Mutating a nanobody against GlcG

The target was the GlcG protein from Gammaproteobacteria: MSELTLEQANKLISKTLQTAREKEMPPIAVAVLDTGAHLKAFQREDGVSFMRVHIAQAKAWGALGMATDSSAIADRYAQDDLQRGFVNALNAMTGGQLIPLPGGVLVRNSDGLVIGAVGAAGGLSNEDEECVFAAIESLGLHR

The starting nanobody, numbered sequentially along its chain, was: DVQLQASGGGSVQAGGSLRLSCVASQNLDDFNRMGWYRQVPGSQRERVALIYNDYINYAGSVEGRFTISRDNAKNSIYLQMNNLKPEDSAVYYCRAKTSNTYWGQGTQVTVSS

This is the structural model for those sequences.
Amino acid sequence: MSELTLEQANKLISKTLQTAREKEMPPIAVAVLDTGAHLKAFQREDGVSFMRVHIAQAKAWGALGMATDSSAIADRYAQDDLQRGFVNALNAMTGGQLIPLPGGVLVRNSDGLVIGAVGAAGGLSNEDEECVFAAIESLGLHR
Amino acid sequence: DVQLQASGGGSVQAGGSLRLSCVASQNLDDFNRMGWYRQVPGSQRERVALIYNDYINYAGSVEGRFTISRDNAKNSIYLQMNNLKPEDSAVYYCRAKTSNTYWGQGTQVTVSS
Repeated sequence: MSELTLEQANKLISKTLQTAREKEMPPIAVAVLDTGAHLKAFQREDGVSFMRVHIAQAKAWGALGMATDSSAIADRYAQDDLQRGFVNALNAMTGGQLIPLPGGVLVRNSDGLVIGAVGAAGGLSNEDEECVFAAIESLGLHR
Repeated sequence: DVQLQASGGGSVQAGGSLRLSCVASQNLDDFNRMGWYRQVPGSQRERVALIYNDYINYAGSVEGRFTISRDNAKNSIYLQMNNLKPEDSAVYYCRAKTSNTYWGQGTQVTVSS
């Protein structure tokens, strides 16, 4: 449809957390945002630092705001001084709401329409992202 | 490829201590995971202690008694095992991970009551 349901959001979180445990990762936080970048659902594992609550949300927020996964924002940040300066300026302009690291992923329906985003933080950022990929795939949703 | 050499096992009375060592063939910074697992015949290997980047996790049954550590200069990780119990008897394996998982040879730990 055009938006994630709460049921889908909770399943995305549950599968993301399950994958993190199978990968023996540290505790993680997982956030699901709607297309307006409002928090739809959130869970954190025991022992996750409070900063990861903010990082998980910021990864998904930035993905929606830039219309691309946060791994692509990270690539842009690493590209050259102009792009790094741009991302830093953009982050300052938005009040510190961007984290240019993998782990924020746009969720699409079968028609390719963005219906929300998932962000995860706590392990290595590429592994945070892998957990989100697995969750999206497991629900038959699309990246 | 990666070689891991585990040593330091042996027999000890309950309440005693042992220190396991694992030497890696390359720099410890190359791994995102390092740790110790153990296996009793007829059971699956279970995690005992894990270093994931800077995060350390212990199995509940050994927390407070075992300490994992590393010495990057020696490419080694250690498991200090204090207050050993008969149920700690097992073959202990060191493990390291990048994109692939590597296991050392086991070292037998036997704790007598």

All structures and binding changes described here were computed by a structure prediction model, not measured.

The first step, Arg33→Gln in the nanobody's CDR1, was predicted to be damaging. Arg33 had formed a salt bridge with the target's Glu127 and a hydrogen bond to the backbone of its Lys23, both helical residues. Glutamine is shorter and uncharged, so it probably could not replace that link, and the model found no reliable placement for the variant.

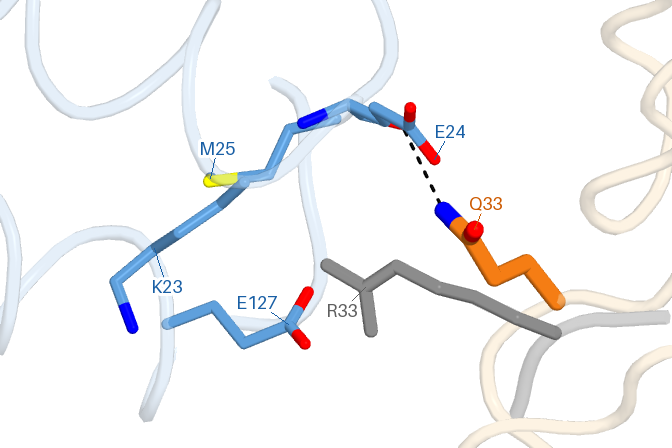
Arg33→Gln near the target's Lys23 and Glu127, with the old side chain in gray, the new one in orange and target residues in blue. Only one of the repeated predictions is pictured each time, with dashes for its possible hydrogen bonds; the text follows the consensus of the predictions, so the two can differ.

Leu50→Phe, in CDR2, gave a poorer predicted binder. The leucine had only grazed the target's Glu24. A larger, rigid ring may have crowded that glutamate, which was held by the nanobody's Tyr37, Arg47 and Arg95, but the variant's pose was too uncertain to confirm this.

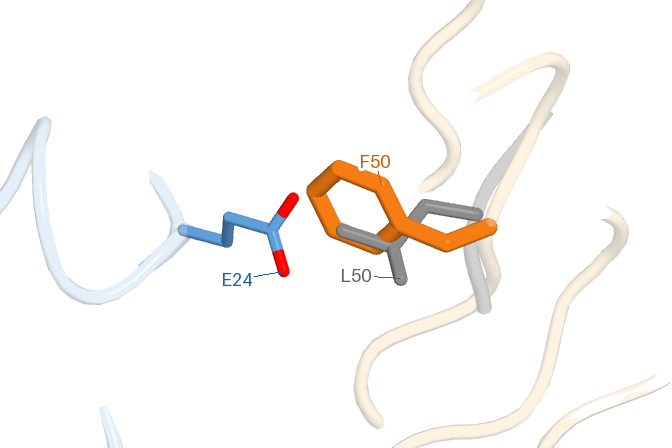
Leu50→Phe beside the target's Glu24.

Arg33→Asp was computed to be strongly unfavorable, and no dependable complex emerged. Besides giving up the arginine's bonds, the mutation would put a negative charge near the target's Glu127. Repulsion could explain why it cost more than neutral glutamine had.

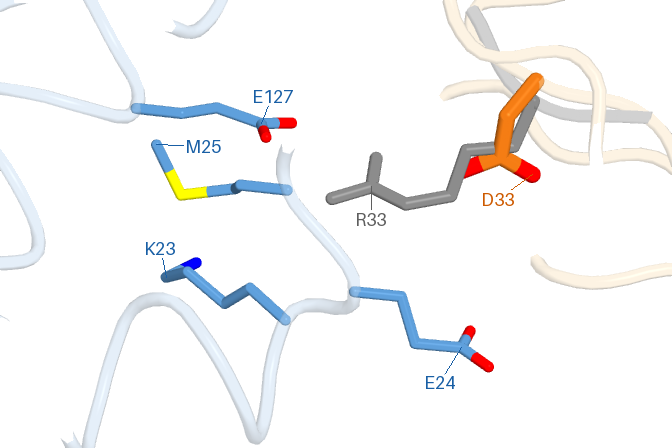
Arg33→Asp laid onto the template's pose, near the target's Lys23 and Glu127.

With Tyr52→Glu in CDR2, the nanobody was predicted to bind much more weakly. Tyr52 had rested against the target's Met25, Pro26, Gly123, Leu124 and Glu127, hydrogen bonding to Glu127 and to the backbone of Leu124. The variant could not be placed with confidence, but a carboxylate seemed ill suited to a largely nonpolar patch bordered by an acid.

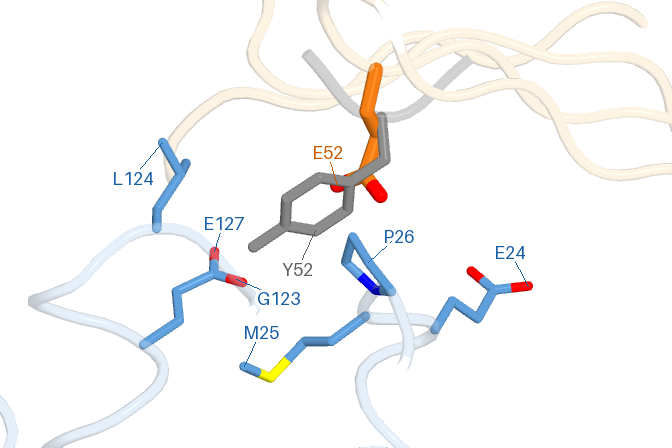
Tyr52→Glu laid onto the template's pose, among the target's Met25, Pro26, Gly123, Leu124 and Glu127.

Tyr55→Trp, also in CDR2, was predicted to be advantageous. The tyrosine had lain against Pro26 and Pro27 in a target loop, and tryptophan kept those contacts while reaching Met25 as well. Proline rings stack well on aromatic faces, and the broader indole probably covered more of this nonpolar stretch. This variant became the template.

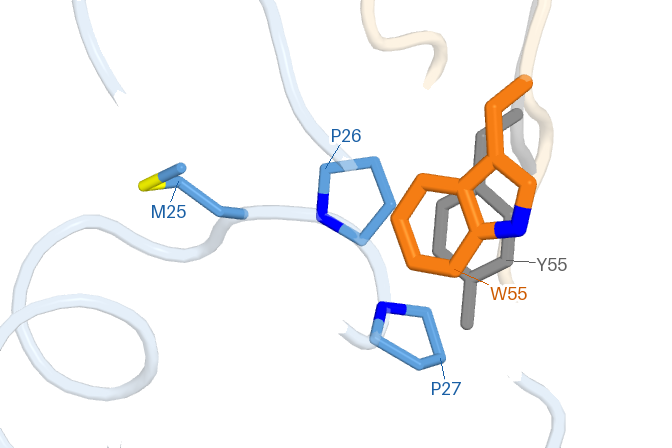
Tyr55→Trp against the target's Met25, Pro26 and Pro27.

Tyr52→Arg was predicted to be tolerated, leaving the design about level with the template. Of the tyrosine's contacts, arginine retained only the packing on the target's Pro26. It gained a hydrogen bond to the backbone of Gly122, though it also came close to a like charge, the target's own Arg52. The new bond may have offset some of the losses, but the template kept its tyrosine.

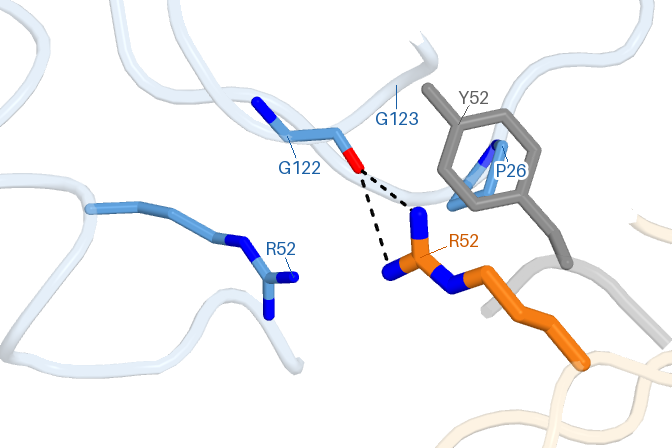
Tyr52→Arg near the target's Pro26, Arg52, Gly122 and Gly123, with the old binder laid onto the new pose.

Tyr52→Asn made the nanobody far less likely to bind, by the model, which settled on no clear pose. Asparagine can form hydrogen bonds, but it was probably too short to reach the tyrosine's partners, the target's Leu124 and Glu127, and offered little surface for packing.

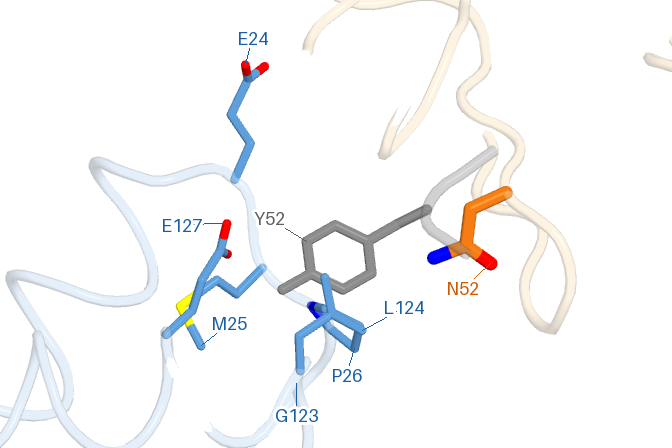
Tyr52→Asn laid onto the template's pose, facing the target's Pro26, Leu124 and Glu127.

In CDR3, Arg95→Ser was predicted to be severely damaging. Arg95 had made a salt bridge with the target's Glu24, which serine has neither the charge nor the length to reproduce. The complex became uncertain, suggesting that the framework residues Tyr37 and Arg47 were not enough to anchor that glutamate.

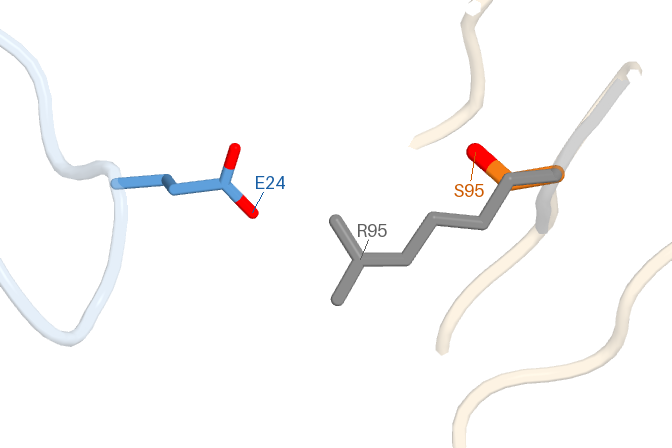
Arg95→Ser laid onto the template's pose, opposite the target's Glu24.

Trp55→Phe produced a much poorer predicted binder than the template. Phenylalanine is aromatic too, but its smaller ring would cover less of the target's Met25, Pro26 and Pro27. It also lacks the polar group that both tryptophan and tyrosine carry. Without a trustworthy pose, these possible causes could not be separated.

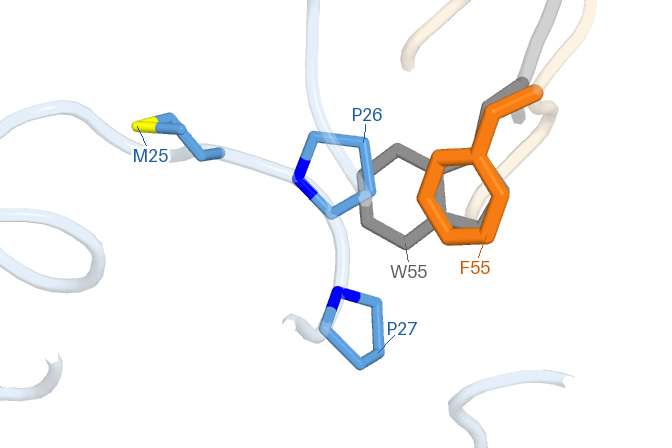
Trp55→Phe beside the target's Met25, Pro26 and Pro27.

Asn53→Phe in CDR2 was computed to be roughly neutral. The asparagine had just brushed the target's Leu124, and phenylalanine made no consistent contact with the target. There was apparently little to lose and nothing gained from the extra bulk, so the mutation was not carried forward.

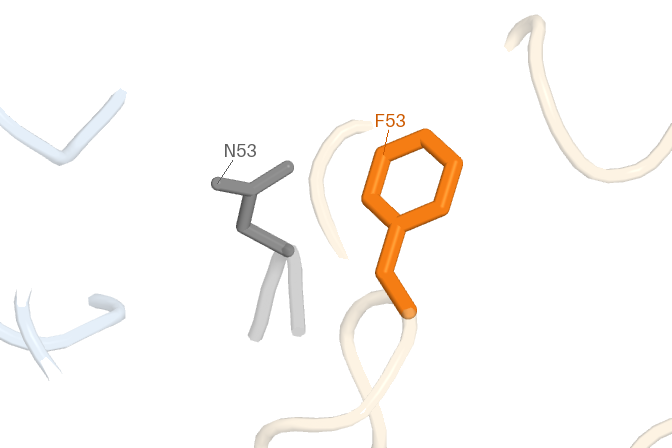
Asn53→Phe, with the old binder laid onto the new pose and no target residue close enough to be drawn.

Tyr52→Leu was predicted to bind more weakly. Leucine still touched the target's Pro26, but lost the rest of the tyrosine's packing and its hydrogen bonds to Leu124 and Glu127. Nonpolar character alone did not seem sufficient at this position.

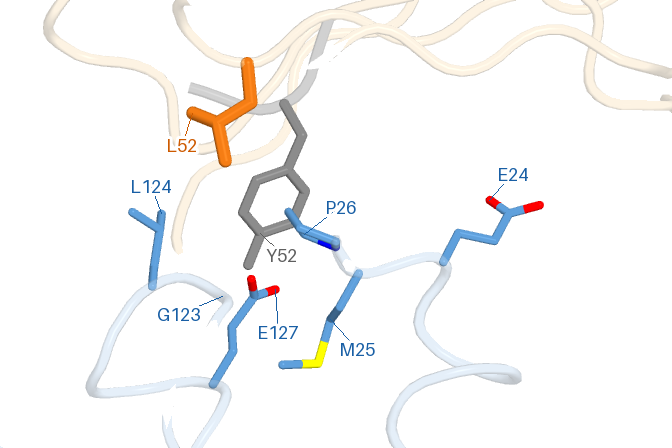
Tyr52→Leu near the target's Pro26, Gly123, Leu124 and Glu127.

The mutation Tyr52→Trp was computed to be highly unfavorable. The indole packed against the target's Pro26, Gly123 and Leu124, but the contacts with Met25 and Glu127 disappeared, along with the hydrogen bonding. Since it kept more packing than leucine yet fared worse, the contacts did not fully explain the result. Its shape may have fitted poorly between the target's loops.

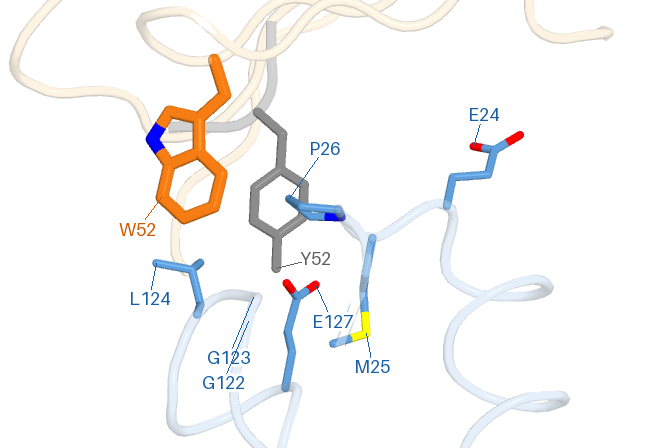
Tyr52→Trp among the target's Met25, Pro26, Gly123, Leu124 and Glu127.

Met34→Leu in CDR1 gave a better predicted binder and was adopted into the template, joining Trp55. Neither methionine nor leucine made any lasting contact with the target, so the interface offered no direct explanation. This position usually points into the nanobody's core, and leucine may have steadied the loop carrying the neighboring Arg33.

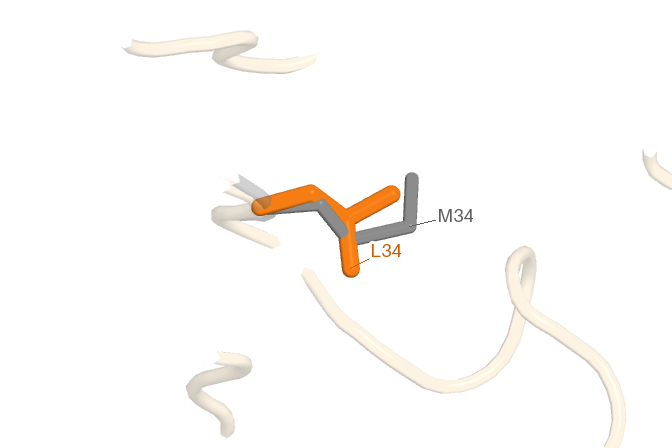
Met34→Leu, with no target residue close enough to be drawn.

With Asn53→Val, the nanobody was predicted to bind more tightly. Where asparagine had scarcely met the target's Leu124, valine packed against it. A compact, branched hydrocarbon suits a leucine partner, and fit probably mattered as much as hydrophobicity, since phenylalanine had made no such contact. Val53 entered the template alongside Leu34 and Trp55.

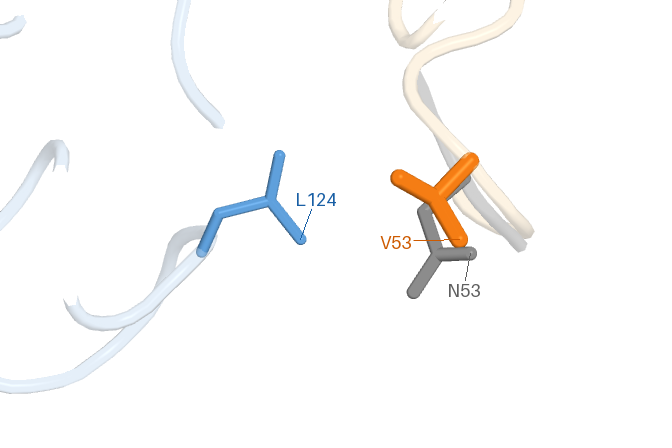
Asn53→Val next to the target's Leu124.

Asn32→Thr, in CDR1, was predicted to be tolerated, with no real gain or loss. Both side chains lay against the target's Leu124, so one small polar residue appeared to serve as well as the other. The template retained Asn32.

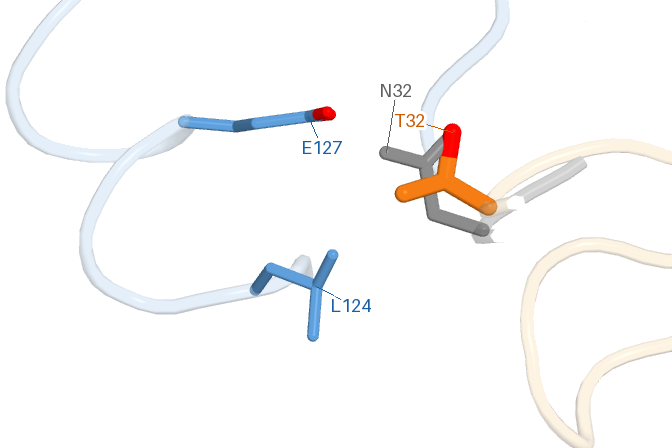
Asn32→Thr near the target's Leu124 and Glu127.

Arg33→Ala left the nanobody less likely to bind, by the model. Alanine made no stable contact with the target, forfeiting the salt bridge to Glu127 and the hydrogen bond to the Lys23 backbone. Together with the glutamine and aspartate results, this pointed to a need for a long, positively charged side chain, and Arg33 stayed.

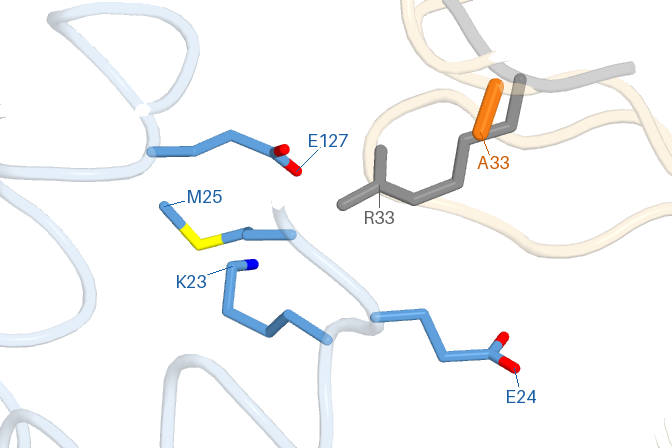
Arg33→Ala facing the target's Lys23 and Glu127.

The best design overall carried Met34→Leu + Asn53→Val + Tyr55→Trp. It was a far better predicted binder than the starting nanobody, although the model was only moderately confident of its interface.

Its sequence was: DVQLQASGGGSVQAGGSLRLSCVASQNLDDFNRLGWYRQVPGSQRERVALIYVDWINYAGSVEGRFTISRDNAKNSIYLQMNNLKPEDSAVYYCRAKTSNTYWGQGTQVTVSS

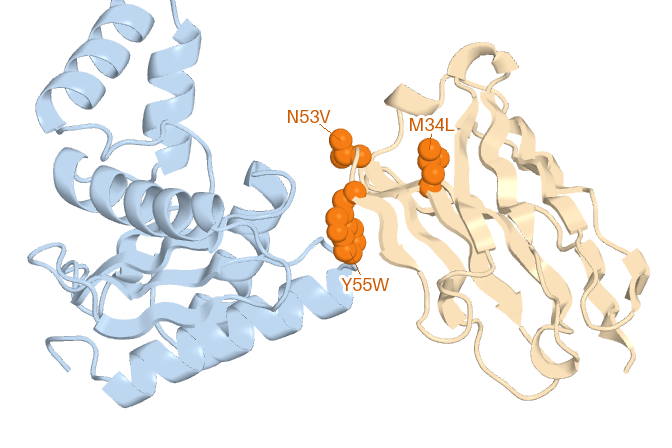
The whole final complex, with the target in pale blue, the nanobody in pale orange and the side chains that differ from the start as orange spheres.

Taken together, the predictions favored a binder that meets this target's acidic residues with arginines and covers its loops with well-fitted nonpolar surface. The nanobody's Arg33 paired with the target's Glu127, and its Arg95 with Glu24, supported by Tyr37 and Arg47, which were never varied. Tyrosine at binder position 52 bridged the target's loops with both packing and hydrogen bonds, and only arginine matched it, through different contacts. The model preferred tryptophan at 55 over the target's Met25, Pro26 and Pro27, valine at 53 against Leu124, and leucine at 34 away from the interface, while 32 accepted asparagine or threonine.

The predictions argued against removing the positive charge at binder position 33 or 95, and especially against placing an acid near the target's Glu127. They also disfavored asparagine, leucine or tryptophan at binder position 52, and phenylalanine at 50 or 55.